# A helical minibinder against a CoA-binding domain-containing protein

The starting design is a 63-residue minibinder that lays two helices against a CoA-binding domain-containing protein from Methanomicrobia.

Target sequence: MTELEQEKFWNYDNFVVITDKTKPAMKLTIKELGNRNKNINVVDLSDKPDPDTLKNISDIPDGMENAVIGTTKYNPADFINTLQDKGVKRVWVHWRTSTPELDEASRKSEMEFITDKCPMMYMGSPFSIHGLHRSIAKLTGKY

Starting binder sequence: PSPYTKELIEAMAFRLMERVDRREEEFERKGIPDSSPEAIRFHAEMFARMSAVLGEALRKAAQ

A model of the two together, with the target as the first chain:
Amino acid sequence: MTELEQEKFWNYDNFVVITDKTKPAMKLTIKELGNRNKNINVVDLSDKPDPDTLKNISDIPDGMENAVIGTTKYNPADFINTLQDKGVKRVWVHWRTSTPELDEASRKSEMEFITDKCPMMYMGSPFSIHGLHRSIAKLTGKY
Amino acid sequence: PSPYTKELIEAMAFRLMERVDRREEEFERKGIPDSSPEAIRFHAEMFARMSAVLGEALRKAAQ
Repeated sequence: MTELEQEKFWNYDNFVVITDKTKPAMKLTIKELGNRNKNINVVDLSDKPDPDTLKNISDIPDGMENAVIGTTKYNPADFINTLQDKGVKRVWVHWRTSTPELDEASRKSEMEFITDKCPMMYMGSPFSIHGLHRSIAKLTGKY
Repeated sequence: PSPYTKELIEAMAFRLMERVDRREEEFERKGIPDSSPEAIRFHAEMFARMSAVLGEALRKAAQ
């Protein structure tokens, strides 16, 4: 099996998604993980969090294998220590969410990082706009 | 054959996705559902434009 790391990420079972509702792809990611019957916890850091979401990173239950971070108003580097303490193994930092501080923290962390990639590039239907973009990325070498 | 570089083709695709992201954020803020005529027209247009960019990518790959 020679799957890419960015493809293997979505084959795990337990996910936390950290969003401030500024990245539309996070809403789509949550929906698609639900369609795939994954165990999902959502940390909603927006001003008006949705019902049934966690409100703080510290509220994440143990056993979340993978974290997905998609924010604009928060530096994802601020989440890393808490995610590691909660036992997270793999962190996906959504396209245009990463910061220099996150890049530095990722080099020192025991967690595995995938950065600067949109989850829907890898989970989206082949016939959706995300699937079209995926095909373009494969043909242009950006996948 | 395509006159564009691979870099430009990918930049065109990313720019379309940025436009989709911004418009979807606007729809959410204004409470415009995905089933509305405005949202349907927008998504159809963006899909068509992305399809055209895919066409350029395919022509480039064939060169």

The binder's first helix runs from target Thr140 and Lys142, past His133 and Trp95, to Pro24 and Lys27. Its second helix presents a row of nonpolar side chains to the target segment between Phe127 and Leu139. All structures and changes in binding described here come from computation, not experiment.

Each variant is compared with the reference, meaning the best design up to that point, which is initially the starting design.

## The two helices and their footing

Ala13Ser, in the binder's first helix, is predicted to be beneficial. Alanine rests against target Ile136, and serine keeps that contact while adding a hydrogen bond to target His133. Binder Glu10 meanwhile loses its hydrogen bonds to target His133 and Thr140. A compact hydroxyl may be a better partner for the histidine than a long, flexible acid. This variant becomes the reference.

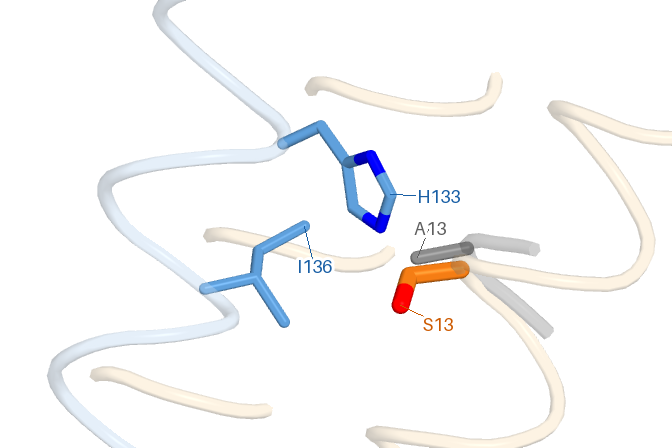
Ala13Ser beside target His133 and Ile136, with the old side chain gray, the new one orange and target residues blue. Here and below, any dashes link polar atoms that lie close in one sampled model; some don't hold up in repeat predictions, and the text doesn't count them.

Asp21Glu, two turns farther along, is predicted to be neutral. Aspartate only grazes target Pro24 and Trp95, whereas the longer glutamate forms a hydrogen bond to target His94 and a salt bridge with Arg96. Binder Glu25 also gains contact with target Pro24 and pairs with Lys23. The cost of stripping water from these charges may cancel their benefit. The reference keeps Asp21.

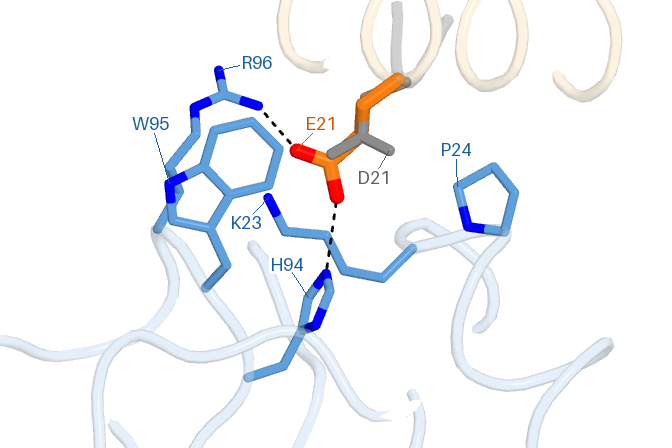
Asp21Glu with target Lys23, Pro24, His94, Trp95 and Arg96.

On the second helix, Phe47Val scores about level with the reference and is not kept. The ring lies against target Ser128, Ile129 and Leu132, of which valine reaches only Ile129. Binder Ile9 and Met17 also lose some packing, while Glu10 gains a salt bridge with target Lys142. Despite its broad contact, the ring appears dispensable.

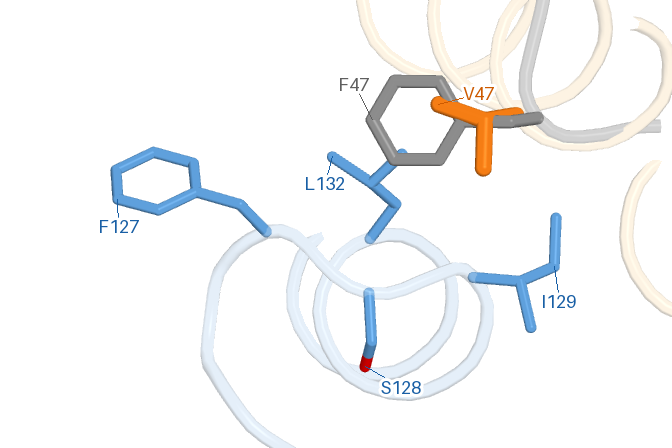
Phe47Val with target Phe127, Ser128, Ile129 and Leu132.

Ile9Lys, early in the first helix, is predicted to be severely damaging and is discarded. Isoleucine sits against target Thr140. The lysine variant cannot be placed reliably on the target, so its contacts are unknown. A charge may be poorly accommodated where a branched hydrocarbon has been packing, but there is no dependable structure to support that explanation.

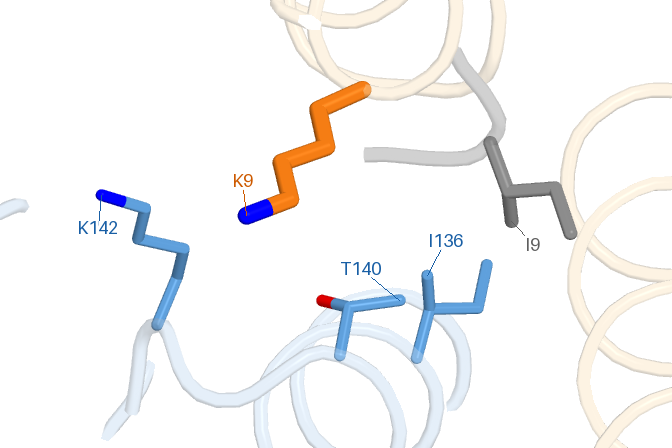
Ile9Lys superimposed on the reference pose, with target Ile136, Thr140 and Lys142.

With Asp21Tyr, the modelled interaction gets stronger. Where aspartate hardly reaches the surface, tyrosine settles among target Pro24, Ala25, Trp95, Cys118 and His130. Near target Arg96, binder Glu18 loses a contact and binder Arg22 no longer holds a like charge close by. The gain plausibly comes from a side chain that extends far enough to engage this patch. Tyr21 joins Ser13 in the reference.

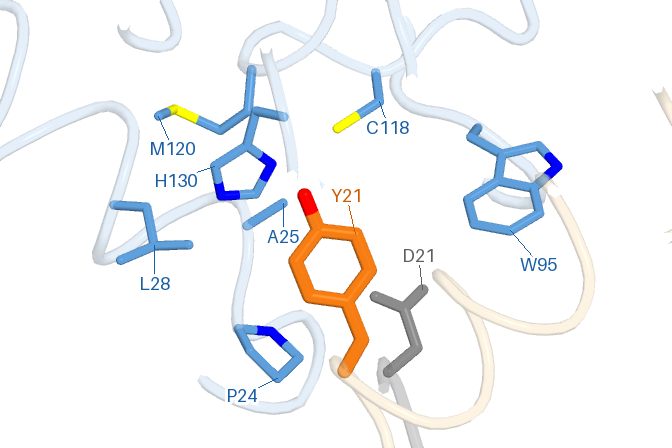
Asp21Tyr amid target Pro24, Ala25, Trp95, Cys118 and His130.

The reversion Ser13Ala scores below this reference. Contact with target Ile136 persists, but the hydrogen bond to His133 disappears, and binder Glu10 regaining its bond to target Thr140 does not make up the difference. The hydroxyl thus seems useful with either aspartate or tyrosine at binder position 21, and Ser13 stays.

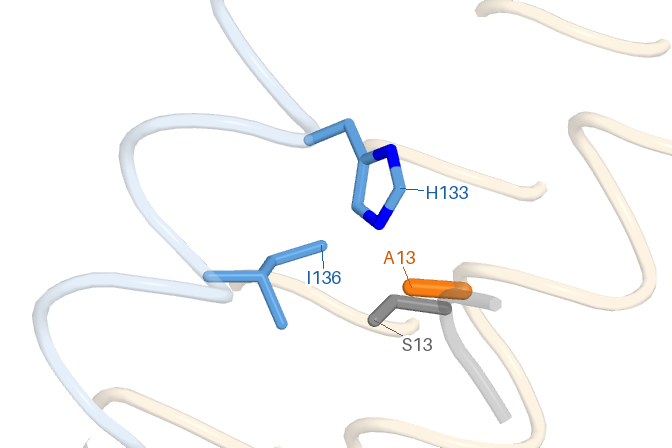
Ser13Ala next to target His133 and Ile136.

## The edge around target Leu139, Thr140 and Lys142

Ala57Tyr, on the second helix, is predicted to be tolerated, with no net gain. Alanine touches target Ile136 and Leu139. Tyrosine instead lies against Leu139 and Thr140 and hydrogen bonds to the Leu139 backbone. Binder Leu54 and Leu58, however, lose contact with target Ser135 and Leu139, respectively. The large ring seems to trade its neighbours' packing for its own, and Ala57 is retained.

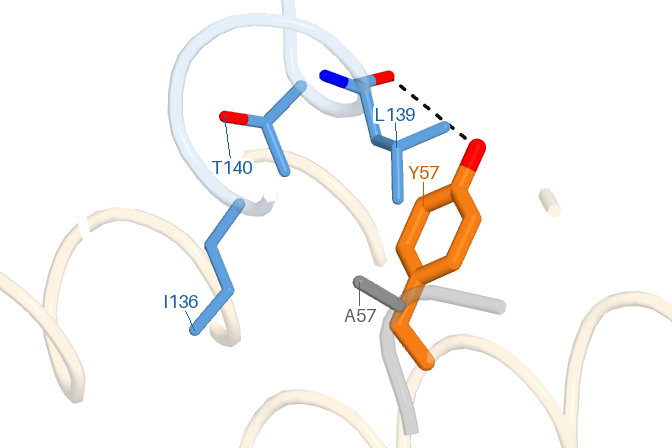
Ala57Tyr with target Ile136, Leu139 and Thr140.

For Glu10Ser, on the first helix, the predicted effect is positive. In the reference, glutamate leans on target Lys142 without forming a salt bridge, while serine only brushes Thr140 and Lys142. No new contact explains the result, although it may help to remove a charge that lacks a good partner at the interface. Ser10 is carried forward with Ser13 and Tyr21.

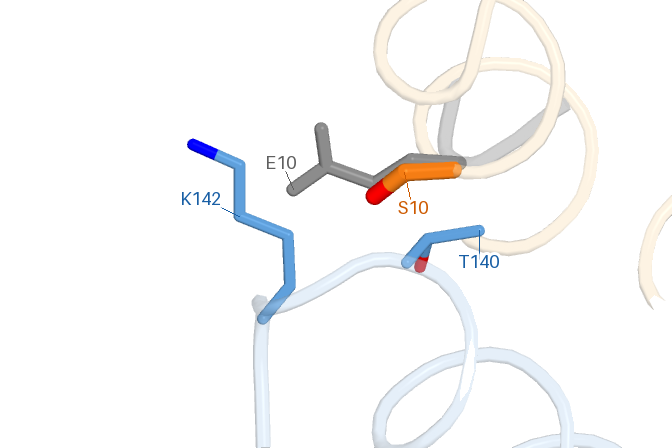
Glu10Ser near target Thr140 and Lys142.

## The surface around target Trp95 and His133

Met17Ile, in the middle of the first helix, is predicted to be strongly deleterious. Methionine spans target Trp95, Ile129 and His133. Isoleucine keeps Ile129 and His133 but misses the tryptophan, and binder Glu25 loses touch with target Pro24. Since both side chains are hydrophobic, the difference probably lies in shape: isoleucine is shorter and branches next to the backbone. Met17 stays.

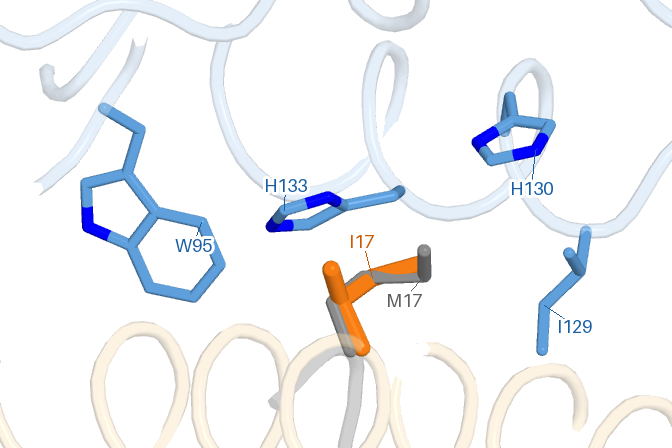
Met17Ile with target Trp95, Ile129, His130 and His133.

One turn earlier, Phe14Leu scores far below the reference and is dropped. Phenylalanine contacts target Trp95 and His133, while leucine holds only Trp95. Binder Met17 and Tyr21 both lose that tryptophan, and new contacts elsewhere, such as Tyr21 with target Leu28, do not compensate. The phenyl ring may help organize the packing around Trp95 for its neighbours as well as itself.

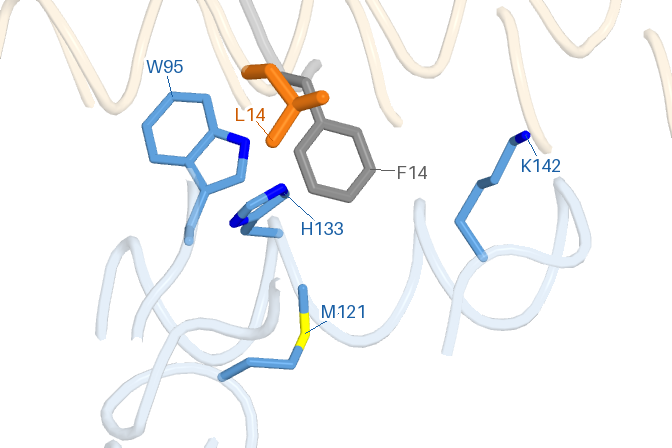
Phe14Leu with target Trp95, Met121, His133 and Lys142.

Tyr21Val makes the modelled interaction much weaker, so tyrosine is retained. Valine still touches target Pro24 but gives up Ala25, Trp95, Cys118 and His130. It offers no polar interaction in exchange, and its branched shape is less favorable in a helix. Nonpolar character alone appears insufficient at this position.

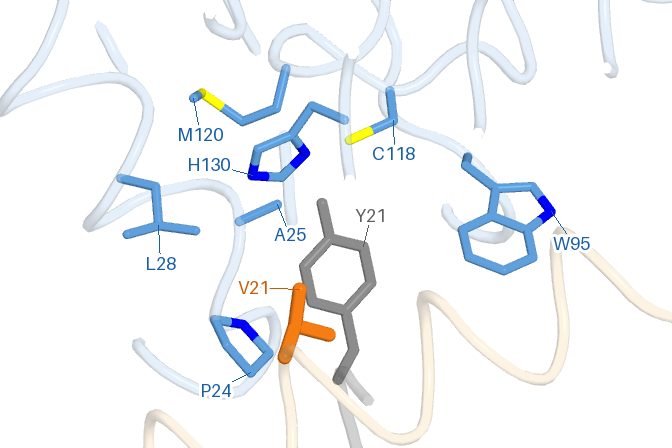
Tyr21Val amid target Pro24, Ala25, Trp95, Cys118 and His130.

Phe14Gly has a large negative predicted effect and is set aside. Without a side chain, the position is left with only marginal contact to target Trp95 and His133. Binder Met17 and Tyr21 again lose Trp95, although Glu18 now touches it, and Tyr21 picks up target Leu28 and Met120. The resemblance to Phe14Leu supports an organizing role for the ring, and glycine may also loosen the helix.

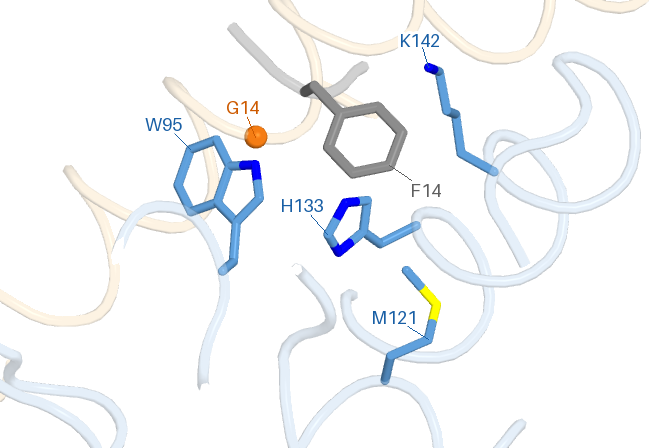
Phe14Gly with target Trp95, Met121, His133 and Lys142.

## The rims and the centre

Glu28Arg, at the far end of the first helix, is predicted to be neutral. The salt bridge with target Lys27 gives way to a hydrogen bond with the backbone of target Lys21. Tolerance of a charge reversal suggests that the original pair contributes little, as is common for salt bridges exposed to water. The reference is unchanged.

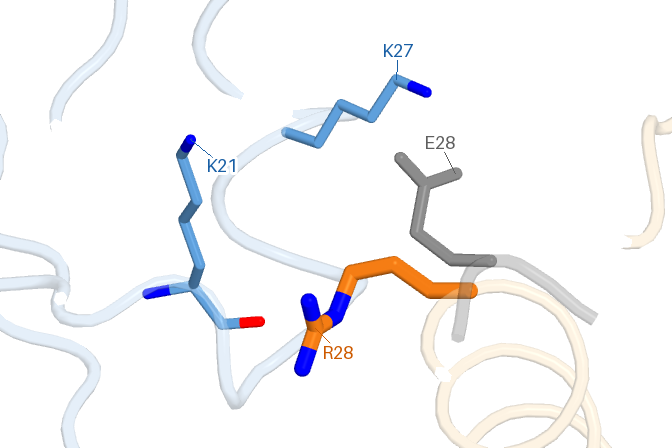
Glu28Arg near target Lys21 and Lys27.

Back in the centre, Phe14Trp is predicted to be deleterious, though less so than leucine or glycine. Tryptophan preserves the contacts with target Trp95 and His133 and adds Cys118. Yet binder Met17 and Tyr21 once more lose Trp95. An aromatic ring seems to meet part of the site's needs, but this larger one apparently disturbs the shared packing. Phe14 remains.

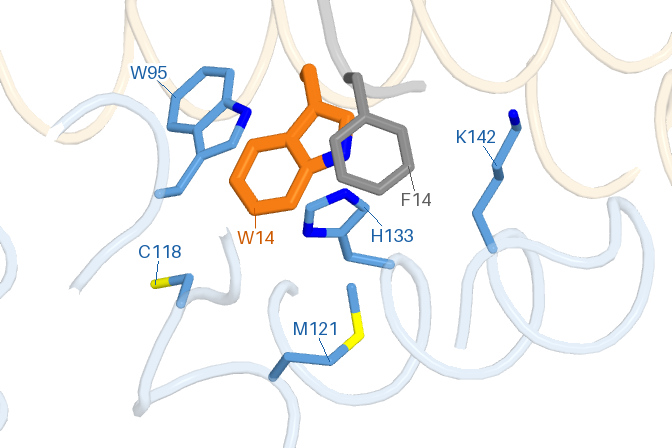
Phe14Trp with target Trp95, Cys118, Met121 and His133.

Ala61Gln, near the binder's C-terminus, scores about the same as the reference and is not adopted. Glutamine lies against target Leu139, which alanine scarcely reaches, while binder Ala57 loses contact with target Ile136. As with Ala57Tyr, a longer side chain here seems merely to redistribute the packing.

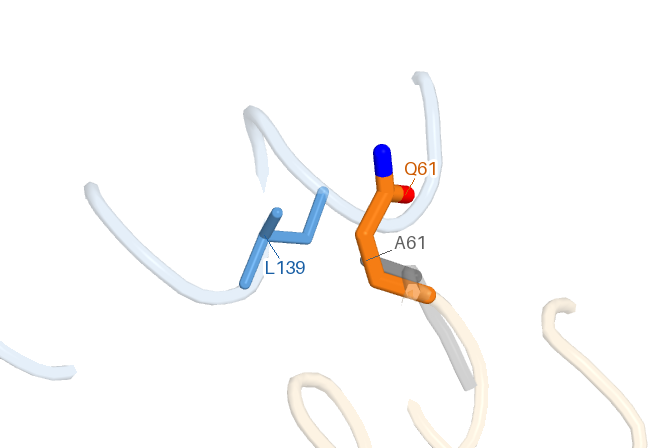
Ala61Gln beside target Leu139.

Glu28Phe leaves the modelled interaction essentially unchanged. The salt bridge with target Lys27 is lost, and the phenyl ring finds no lasting partner. Because nothing replaces the ion pair in this variant, it gives clearer evidence than arginine that the pair is dispensable. The reference keeps Glu28.

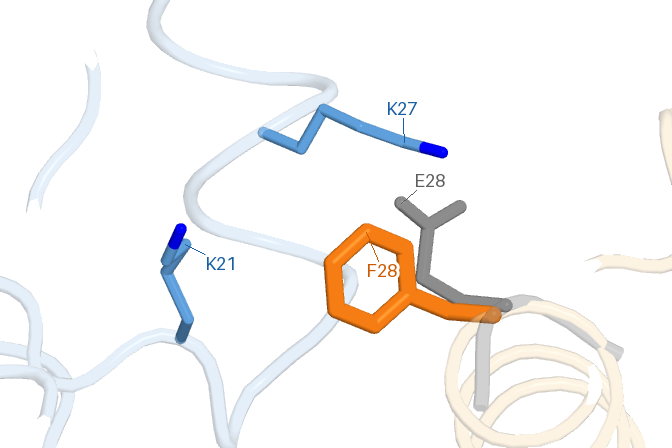
Glu28Phe near target Lys21 and Lys27.

Tyr21Glu is predicted to be tolerated, scoring close to the reference without replacing it. Of tyrosine's partners, glutamate retains only target Pro24, but it adds a salt bridge with Lys23 and a hydrogen bond to His94. Polar contacts can apparently stand in for ring packing, an option valine lacks. However, glutamate also scores level with aspartate in the earlier background. The contacts do not fully reconcile these results, so tyrosine's predicted advantage should be read cautiously.

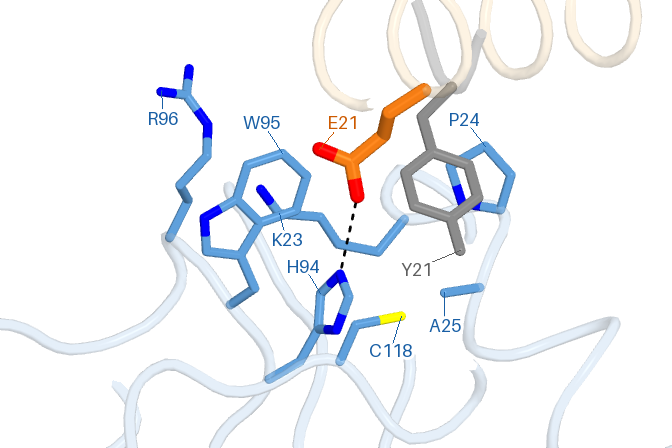
Tyr21Glu with target Lys23, Pro24, His94, Trp95 and Arg96.

Met17Phe is predicted to be highly damaging and is not kept. Phenylalanine touches target Trp95, Ile129 and His133, just as methionine does, and adds His130, so the contacts alone do not explain the loss. Taken with Met17Ile, the result suggests that this space suits a slender, flexible chain better than a branched one or a rigid ring.

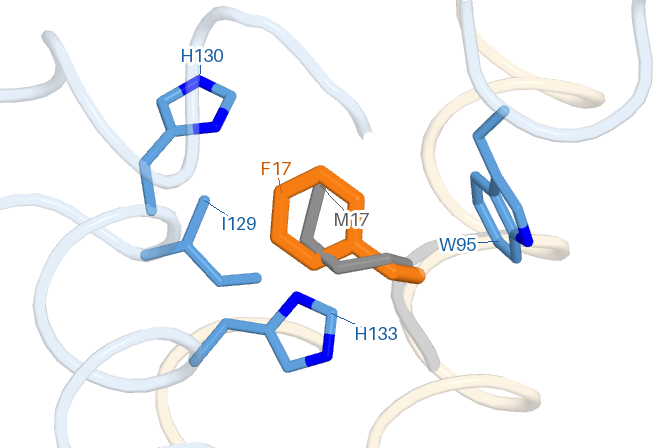
Met17Phe with target Trp95, Ile129, His130 and His133.

## The interface as a whole

The best design of the series is Glu10Ser+Ala13Ser+Asp21Tyr, whose modelled interaction is much stronger than that of the starting design. Its interface is predicted with confidence.

Best binder sequence: PSPYTKELISAMSFRLMERVYRREEEFERKGIPDSSPEAIRFHAEMFARMSAVLGEALRKAAQ

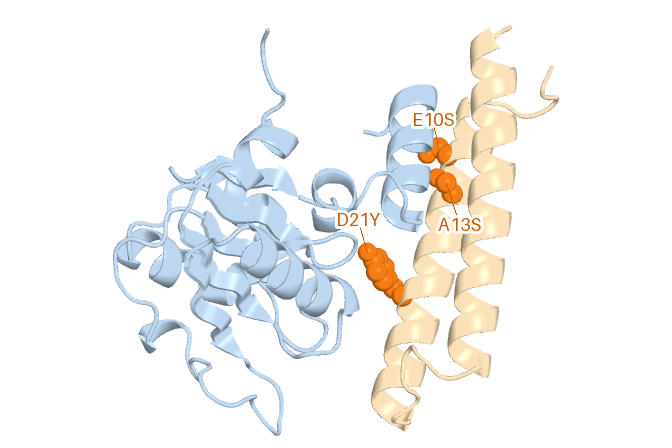
The whole complex, with the target pale blue, the binder pale orange and the side chains of Glu10Ser+Ala13Ser+Asp21Tyr as orange spheres.

The predictions favor a binder whose first helix fits closely around target Trp95 and His133. Binder positions 14 and 17 carry this centre, with phenylalanine preferred at 14 and flexible methionine at 17. Every replacement tried at either scores lower, including those that touch more of the target. Position 13 favors a small hydroxyl able to hydrogen bond to target His133. Position 21 favors a side chain with reach: tyrosine to pack between target Pro24, Trp95 and His130, or possibly glutamate to meet the nearby polar residues. Toward target Thr140, the predictions support keeping isoleucine at binder position 9 and prefer a small, uncharged serine to glutamate at 10.

The second helix supplies nonpolar cover from target Ile129 to Leu139, although binder Met50, Val53, Leu54 and Leu58 are untested. Binder positions 28, 47, 57 and 61 accept the substitutions tried without predicted gain. The choices to avoid, on these predictions, are lysine at 9, a smaller or bulkier residue at 14, a branched or aromatic residue at 17, and a short nonpolar side chain such as valine at 21.